# Side-chain swaps in a nanobody directed at a Treponema DUF2442 protein

The target is a DUF2442 domain-containing protein from Treponema, and the sequence used here may be one domain of it. The site is a patch of helices and loops where aromatic side chains lie among acidic and polar ones. The binder is a 122-residue nanobody (VHH), numbered sequentially rather than by an antibody scheme.

Target sequence: MNSVWTVKNVKPLNGYRLLLTFEQGVKKIFDMKPYLEYPMYKPLADVSLFNSVCTNGQTAVWNDDIDIAPETLYENGVLYIEN

Starting nanobody: EVQLQASGGGLVQAGGSLRLSCAASGSIFGLNPAAWYRQSPGKERELVAKSIGTIIDYADSVKGRFTISNDAAKNTVDLQMNSLKPEDTAVYYCNAAFFIGSEDPEDPYDVWGQGTQVTVSS

In the starting design, Leu31 of CDR1 rests against the target's Tyr35, Tyr41, Ile68 and Thr72. CDR2 meets the target's helical stretch from Glu71 to Asn76, framework Ala72 touches its Tyr38, and Phe99 of CDR3 lies on its Thr59, Ala69 and Pro70. Each round applies several swaps to the best design so far. All structures and binding outcomes are computer predictions, and none has been measured.

## Round 1: N32M+I100K

Should N32M+I100K be made, recognition of the target is predicted to continue about unaltered. Asn32 in CDR1 only grazes the target's Ala69, and Ile100 in CDR3 its Asp65 and Asp67, so there is perhaps little to lose. Lysine could pair with those aspartates, but the variant has no reliable pose to show it. The starting design is kept.

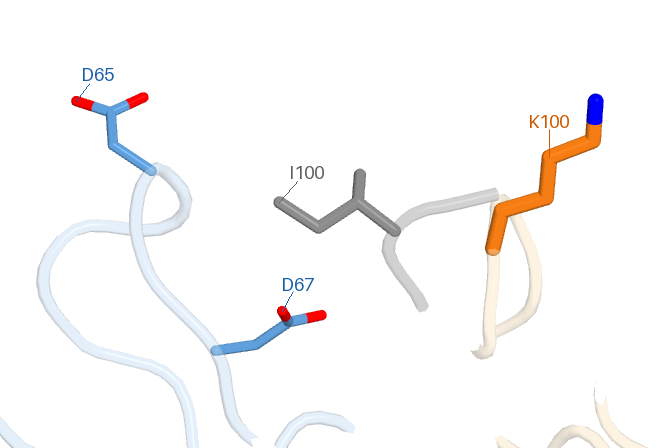
I100K near the target's Asp65 and Asp67, overlaid on the earlier pose, with the old side chain gray, the new one orange and target residues blue. These views use one predicted model apiece and draw its polar contacts as dashes; the discussion ignores those that don't recur across predictions.

## Round 2: G53N+T54F+F99L

The predicted change in binding for G53N+T54F+F99L is a decrease. In CDR2, Gly53 sits close to the target's Tyr35, Thr72 and Asn76, while the backbone of Thr54 hydrogen-bonds to Asn76. Larger side chains may crowd this junction, and leucine offers the target's Ala69 and Pro70 less surface than Phe99 does. The variant cannot be placed with confidence, so both explanations are conjecture.

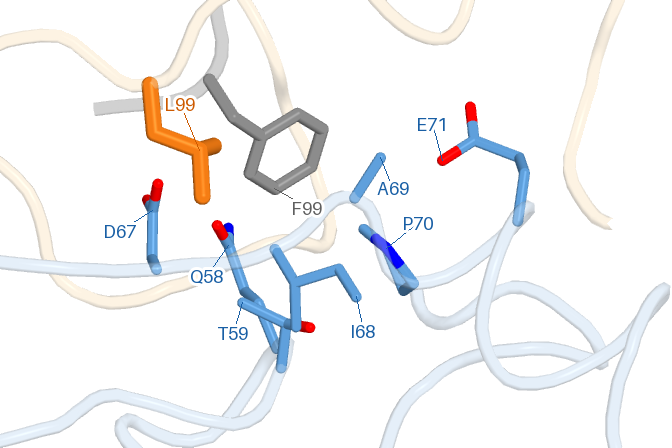
F99L overlaid on the earlier pose, near the target's Thr59, Ala69 and Pro70.

## Round 3: G30F+I100Y+E103M

Benchmarked against the best design so far, the G30F+I100Y+E103M variant ranks far higher for predicted binding. Gly30 in CDR1 hardly reaches the target's Tyr38, whereas Phe30 nestles among its Tyr35, Tyr38, Met40 and Tyr41, an aromatic and sulfur-containing cluster well suited to a phenyl ring. Tyr100 lies against the target's Ala69 and Pro70, replacing an isoleucine that only skims the aspartates. Position 103 in CDR3 makes no lasting contact before or after.

The pose also shifts, bringing the binder's Ile28, Asn70 and Ala72 against the target's Pro39, Tyr38 and Glu37, respectively. The new rings plausibly drive the gain, although no swap is isolated. All three are carried forward.

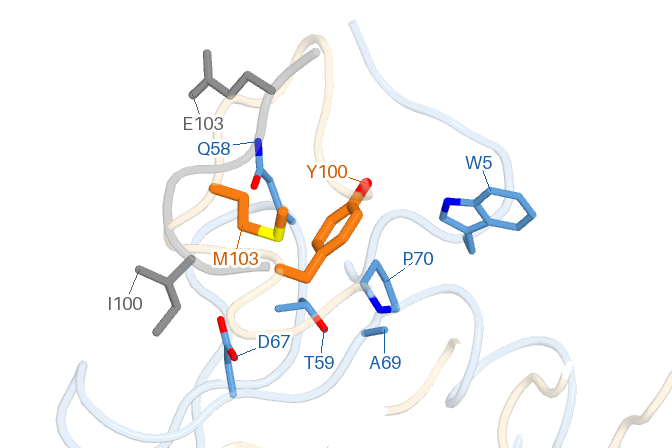
I100Y+E103M near the target's Asp67, Ala69 and Pro70, with the old binder overlaid on the new pose.

## Round 4: F29I+I55L

Assessed for binding, the F29I+I55L variant is predicted to hold the target far less strongly than the best design so far. Phe29 in CDR1 leans on the target's Met40, a contact that isoleucine does not sustain, and the pose moves. In CDR2, Leu55 meets the target's Glu75 just as Ile55 does. The lost pairing of ring and methionine is therefore the likelier cause.

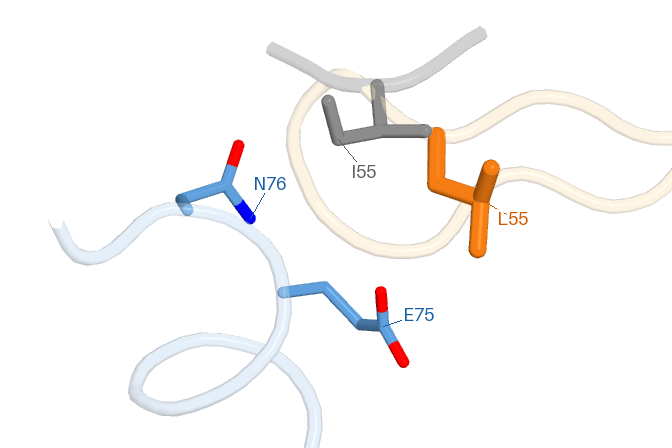
I55L beside the target's Glu75 and Asn76.

## Round 5: I52Y+Y100T

The I52Y+Y100T variant's predicted affinity falls sharply, and no dependable pose emerges. Ile52 in CDR2 fits against the target's Glu71, Thr72 and Glu75, with its backbone bonded to Asn76. Tyrosine may be the wrong shape for that position, while threonine at 100 removes the ring that covers the target's Ala69 and Pro70.

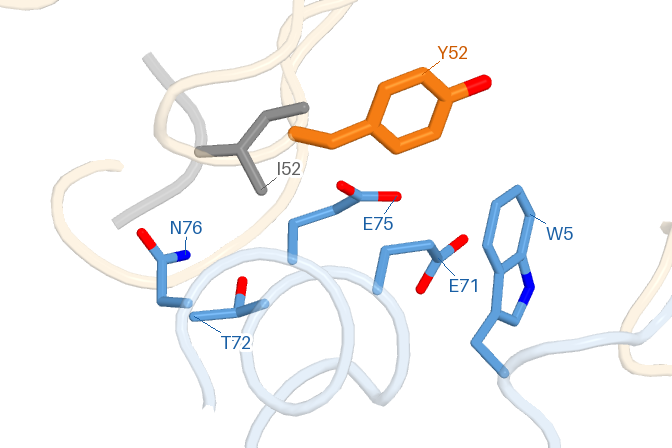
I52Y beside the target's Glu71, Thr72, Glu75 and Asn76.

## Round 6: Y100I+D110N

The effect of Y100I+D110N on predicted binding is strongly negative. Ile100 leaves the target's Ala69 and Pro70 for its Asp65, Ile66 and Asp67, a largely acidic stretch that is a poor match for a hydrocarbon side chain. The binder's Phe99 takes over the vacated surface, apparently without compensating. Position 110 in CDR3 has no stable contact in either form, which points to Tyr100 as the important loss, though an indirect role for Asp110 remains possible.

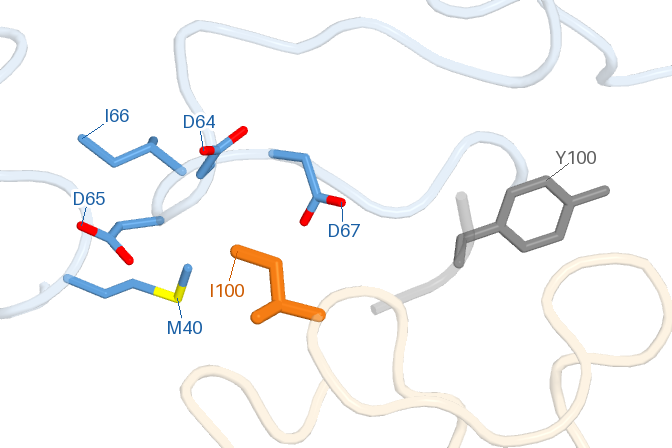
Y100I near the target's Asp65, Ile66 and Asp67, with the old binder overlaid on the new pose.

## Round 7: F30Y+G101Y+Y109V

Should F30Y+G101Y+Y109V be made, recognition is expected to deteriorate severely. Tyr30 adds a hydroxyl that the target's cluster around Met40 may not accommodate. In CDR3, a bulky Tyr101 could disturb the backbone hydrogen bond from Gly101 to the target's Asp67, and Val109 cannot reproduce the bond from Tyr109 to its Glu71. Without a credible pose, these possibilities cannot be separated.

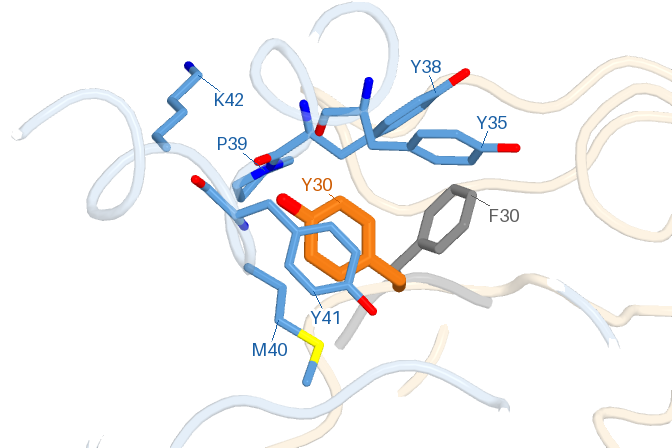
F30Y overlaid on the earlier pose, among the target's Tyr35, Tyr38, Met40 and Tyr41.

## Round 8: F30G+F99Y+Y100I

For F30G+F99Y+Y100I, the computed change in binding is a large decrease, with the pose left uncertain. The variant gives up both rings introduced in round 3, and presumably their contacts with the target's tyrosine cluster and with Ala69 and Pro70. Phe99 only brushes the target's Asp65 and Asp67 in the current design, and adding a hydroxyl there does not rescue the variant.

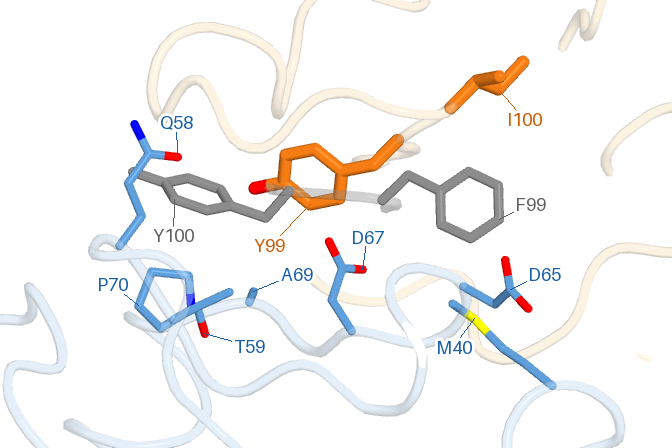
F99Y+Y100I overlaid on the earlier pose, near the target's Asp65, Asp67, Ala69 and Pro70.

## Round 9: G53T+I55D+Y109M

Compared with the best design so far, G53T+I55D+Y109M ranks far lower for predicted binding and has no trustworthy pose. Asp55 replaces a nonpolar contact with a negative charge beside the target's Glu75, where repulsion is likely. Thr53 adds a branched side chain where glycine approaches the target's Thr72 and Asn76, and Met109 lacks tyrosine's hydroxyl for bonding to its Glu71.

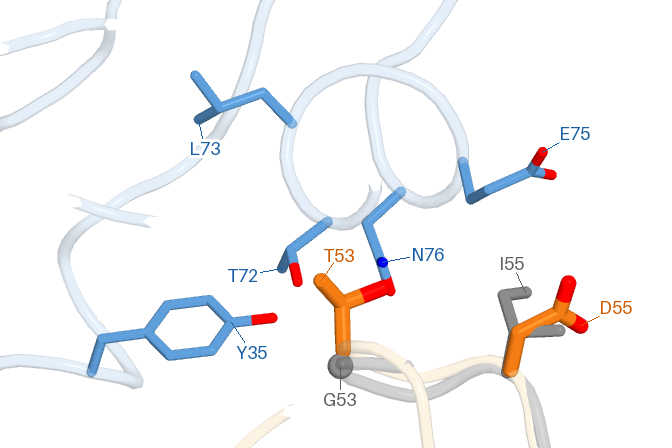
G53T+I55D overlaid on the earlier pose, near the target's Tyr35, Thr72, Glu75 and Asn76.

## Round 10: F30G+T54P+Y100D

The F30G+T54P+Y100D variant is modelled as binding much less strongly than the best design so far, and its placement is unresolved. Thr54 hydrogen-bonds to the target's Asn76 through both backbone and side chain, whereas proline has neither an amide hydrogen nor a hydroxyl. The rings at 30 and 100 are also removed, and Asp100 brings a negative charge toward the target's Asp67.

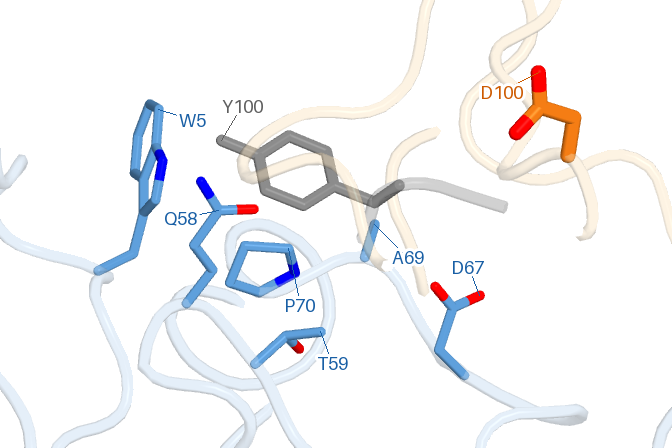
Y100D overlaid on the earlier pose, near the target's Asp67, Ala69 and Pro70.

## Round 11: I52Y+G53S+S102N

With I52Y+G53S+S102N, predicted affinity drops steeply and no firm pose is found. Ser102 in CDR3 has no persistent contact, so suspicion falls on CDR2. Tyrosine again replaces the isoleucine lying along the target's Glu71, Thr72 and Glu75, and even serine may take up too much room at 53.

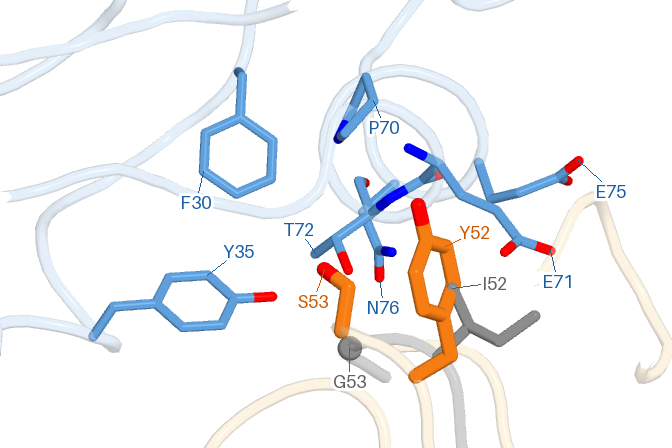
I52Y+G53S overlaid on the earlier pose, near the target's Tyr35, Glu71, Thr72, Glu75 and Asn76.

## Round 12: I28V+I55Y+G101E

The computed effect of I28V+I55Y+G101E on binding is heavily negative. Valine shortens the CDR1 side chain that reaches the target's Pro39 and Met40, and Tyr55 adds bulk against its Glu75. Glu101 places an acid where the glycine backbone bonds to the target's Asp67. Any of these could matter, but the pose is too uncertain to say which.

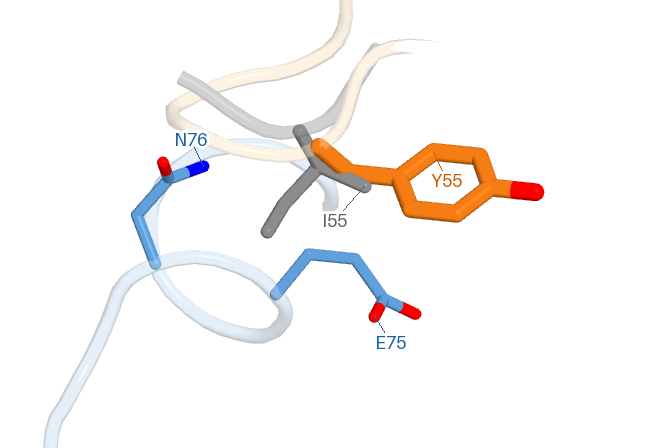
I55Y overlaid on the earlier pose, beside the target's Glu75 and Asn76.

## Round 13: I52A+F99M+Y100T

Should I52A+F99M+Y100T be made, recognition is predicted to weaken greatly, and no convincing pose remains. Alanine probably leaves a gap where Ile52 meets the target's Glu71, Thr72 and Glu75. The other swaps strip the rings from positions 99 and 100, of which Tyr100, on the target's Ala69 and Pro70, has more contact to lose.

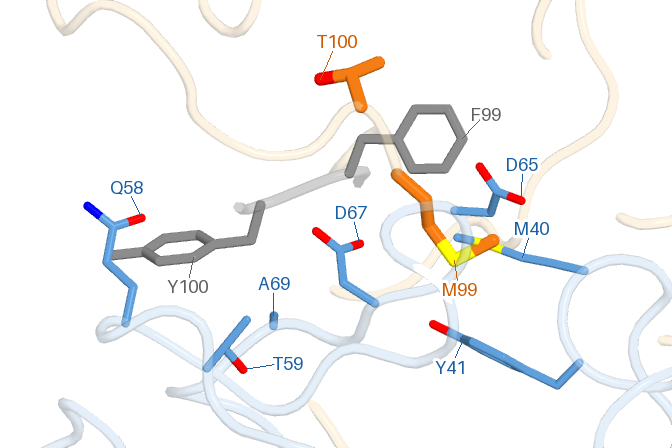
Y100T+F99M overlaid on the earlier pose, near the target's Met40, Asp65, Asp67 and Ala69.

## Round 14: T54S+Y109W

The predicted change in binding for T54S+Y109W is an increase. Ser54 drops a methyl group but keeps the backbone and side-chain hydrogen bonds to the target's Asn76. Trp109 loses tyrosine's bond to the target's Glu71 and only skims that residue, so the bond appears dispensable.

Elsewhere in CDR3, Phe99 settles onto the target's Gln58, Thr59 and Ala69. Tyr100 leaves Ala69 and now lies on the target's Met40, with a backbone bond to its Asp67. This rearrangement may explain the gain, but it cannot be assigned to either swap. Both are carried forward.

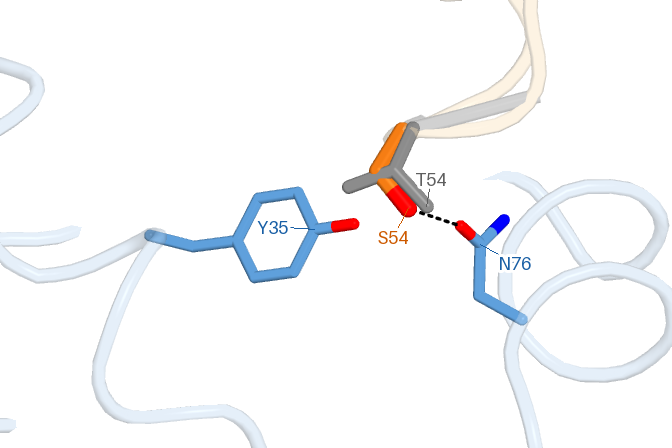
T54S beside the target's Tyr35 and Asn76.

## Round 15: I52M+W109I

Set against the best design so far, I52M+W109I ranks much lower for predicted binding and cannot be positioned reliably. Methionine is nonpolar but flexible and unbranched, and may not reproduce the fit of Ile52 on the target's Glu71 and Glu75. The slight contact of Trp109 with Glu71 explains little, although its ring might support the shape of CDR3.

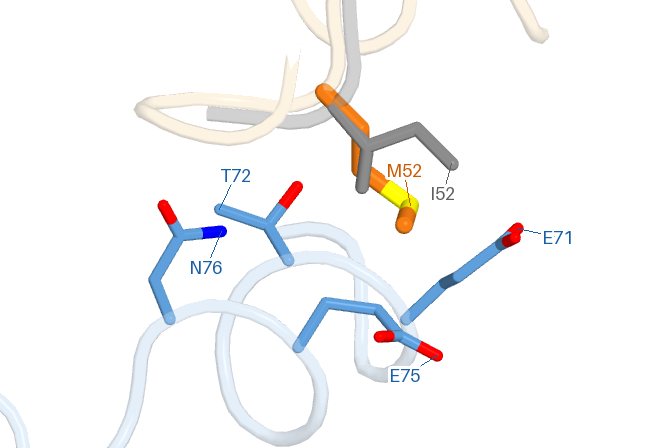
I52M overlaid on the earlier pose, near the target's Glu71, Thr72, Glu75 and Asn76.

## Round 16: Y100I+E106W

The Y100I+E106W variant is expected to bind far less strongly than the best design so far, with no settled pose. Isoleucine removes the ring from the target's Met40 and may disturb the backbone bond to its Asp67. Glu106 in CDR3 makes no stable contact, so, as in round 6, Tyr100 is the more evident loss.

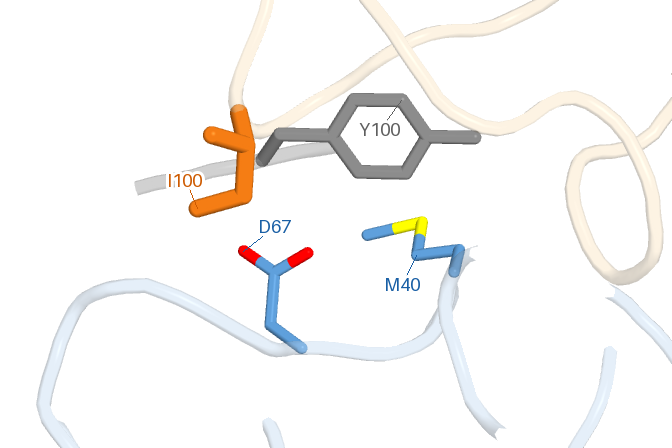
Y100I overlaid on the earlier pose, near the target's Met40 and Asp67.

## Round 17: F30G+I52Y

The F30G+I52Y variant's computed affinity decreases greatly, and its pose is in doubt. Glycine leaves nothing to fill the space among the target's Tyr35, Tyr38, Met40 and Tyr41, while Tyr52 alters the fit against its Glu71 and Glu75. Both swaps have appeared only in variants predicted to be much weaker, but neither has been tried alone.

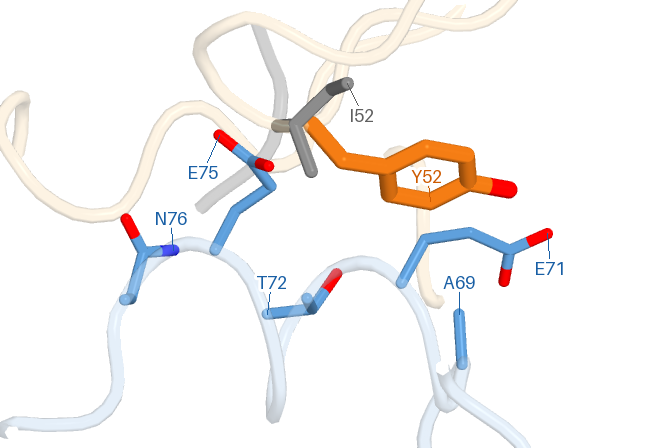
I52Y beside the target's Glu71, Thr72, Glu75 and Asn76.

## Round 18: I52S+I55R+P105V

The effect of I52S+I55R+P105V on modelled binding is sharply negative, and no clear pose results. Arginine could form a salt bridge with the target's Glu75, but any such benefit is outweighed. The variant removes both isoleucines lying on that glutamate, together with the CDR3 proline that touches the target's Gln58 and probably stiffens the loop.

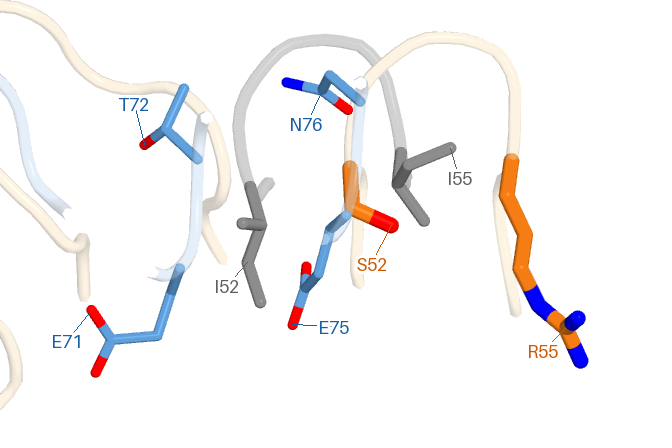
I52S+I55R beside the target's Glu71, Thr72, Glu75 and Asn76.

## Round 19: P33I+E106N

Should P33I+E106N be made, recognition is predicted to deteriorate greatly, leaving no secure pose. Pro33 in CDR1 rests on the target's Ala69, and isoleucine changes both that contact and the constraint on the backbone. Glu106 has no steady partner on the target, which makes the proline the likelier cause, though Glu106 is also replaced in round 16.

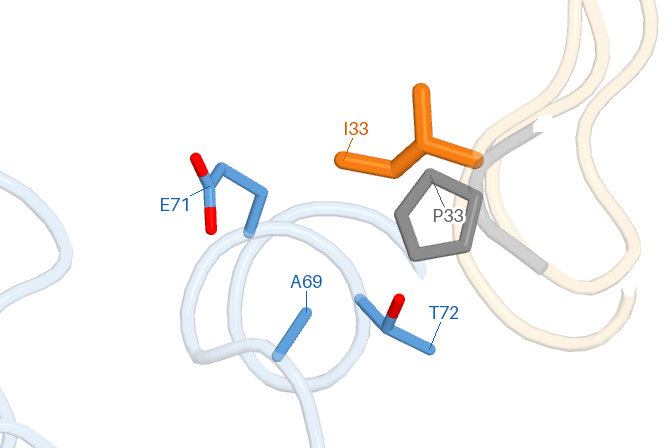
P33I near the target's Ala69, Glu71 and Thr72.

## The resulting design and what the target favors

The best design overall comes from round 14 and carries G30F+T54S+I100Y+E103M+Y109W. It is predicted to bind far better than the starting nanobody, with a confidently modelled interface.

Final nanobody: EVQLQASGGGLVQAGGSLRLSCAASGSIFFLNPAAWYRQSPGKERELVAKSIGSIIDYADSVKGRFTISNDAAKNTVDLQMNSLKPEDTAVYYCNAAFFYGSMDPEDPWDVWGQGTQVTVSS

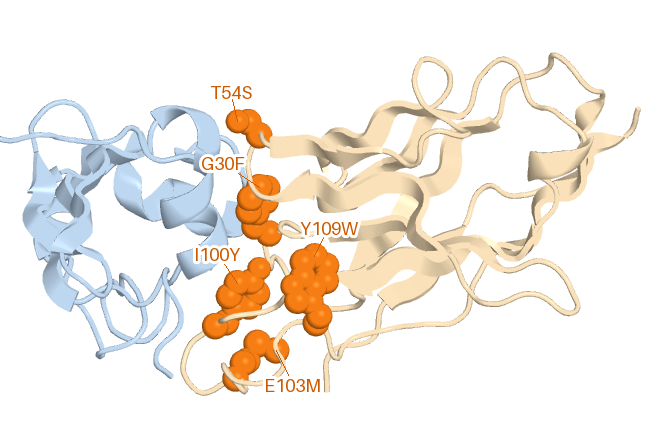
The final complex, with the target pale blue, the binder pale orange and side chains that differ from the start as orange spheres.

Because the swaps come in groups, preferences at single positions are inferences. In CDR1, the predictions favor phenylalanine at 30 within the target's cluster of Tyr35, Tyr38, Met40 and Tyr41, supported by Ile28, Phe29 and Pro33. In CDR2, they favor branched, nonpolar isoleucines at 52 and 55 against the target's Glu71 and Glu75, glycine at 53, and a small hydroxyl residue at 54 to bond with its Asn76. In CDR3, they favor Phe99 over the target's Gln58, Thr59, Ala69 and Pro70, Tyr100 on its Met40, Gly101 bonded to its Asp67, and an aromatic residue at 109.

The predictions disfavor removing the rings at 29, 30 or 100, replacing Ile52, enlarging either glycine, and placing acids next to the target's Asp67 or Glu75. Although the site is acidic, neither variant that adds a positive charge improves predicted binding. The favored binder offers well-fitted aromatic and aliphatic side chains, with hydrogen bonds to the target's Asp67 and Asn76.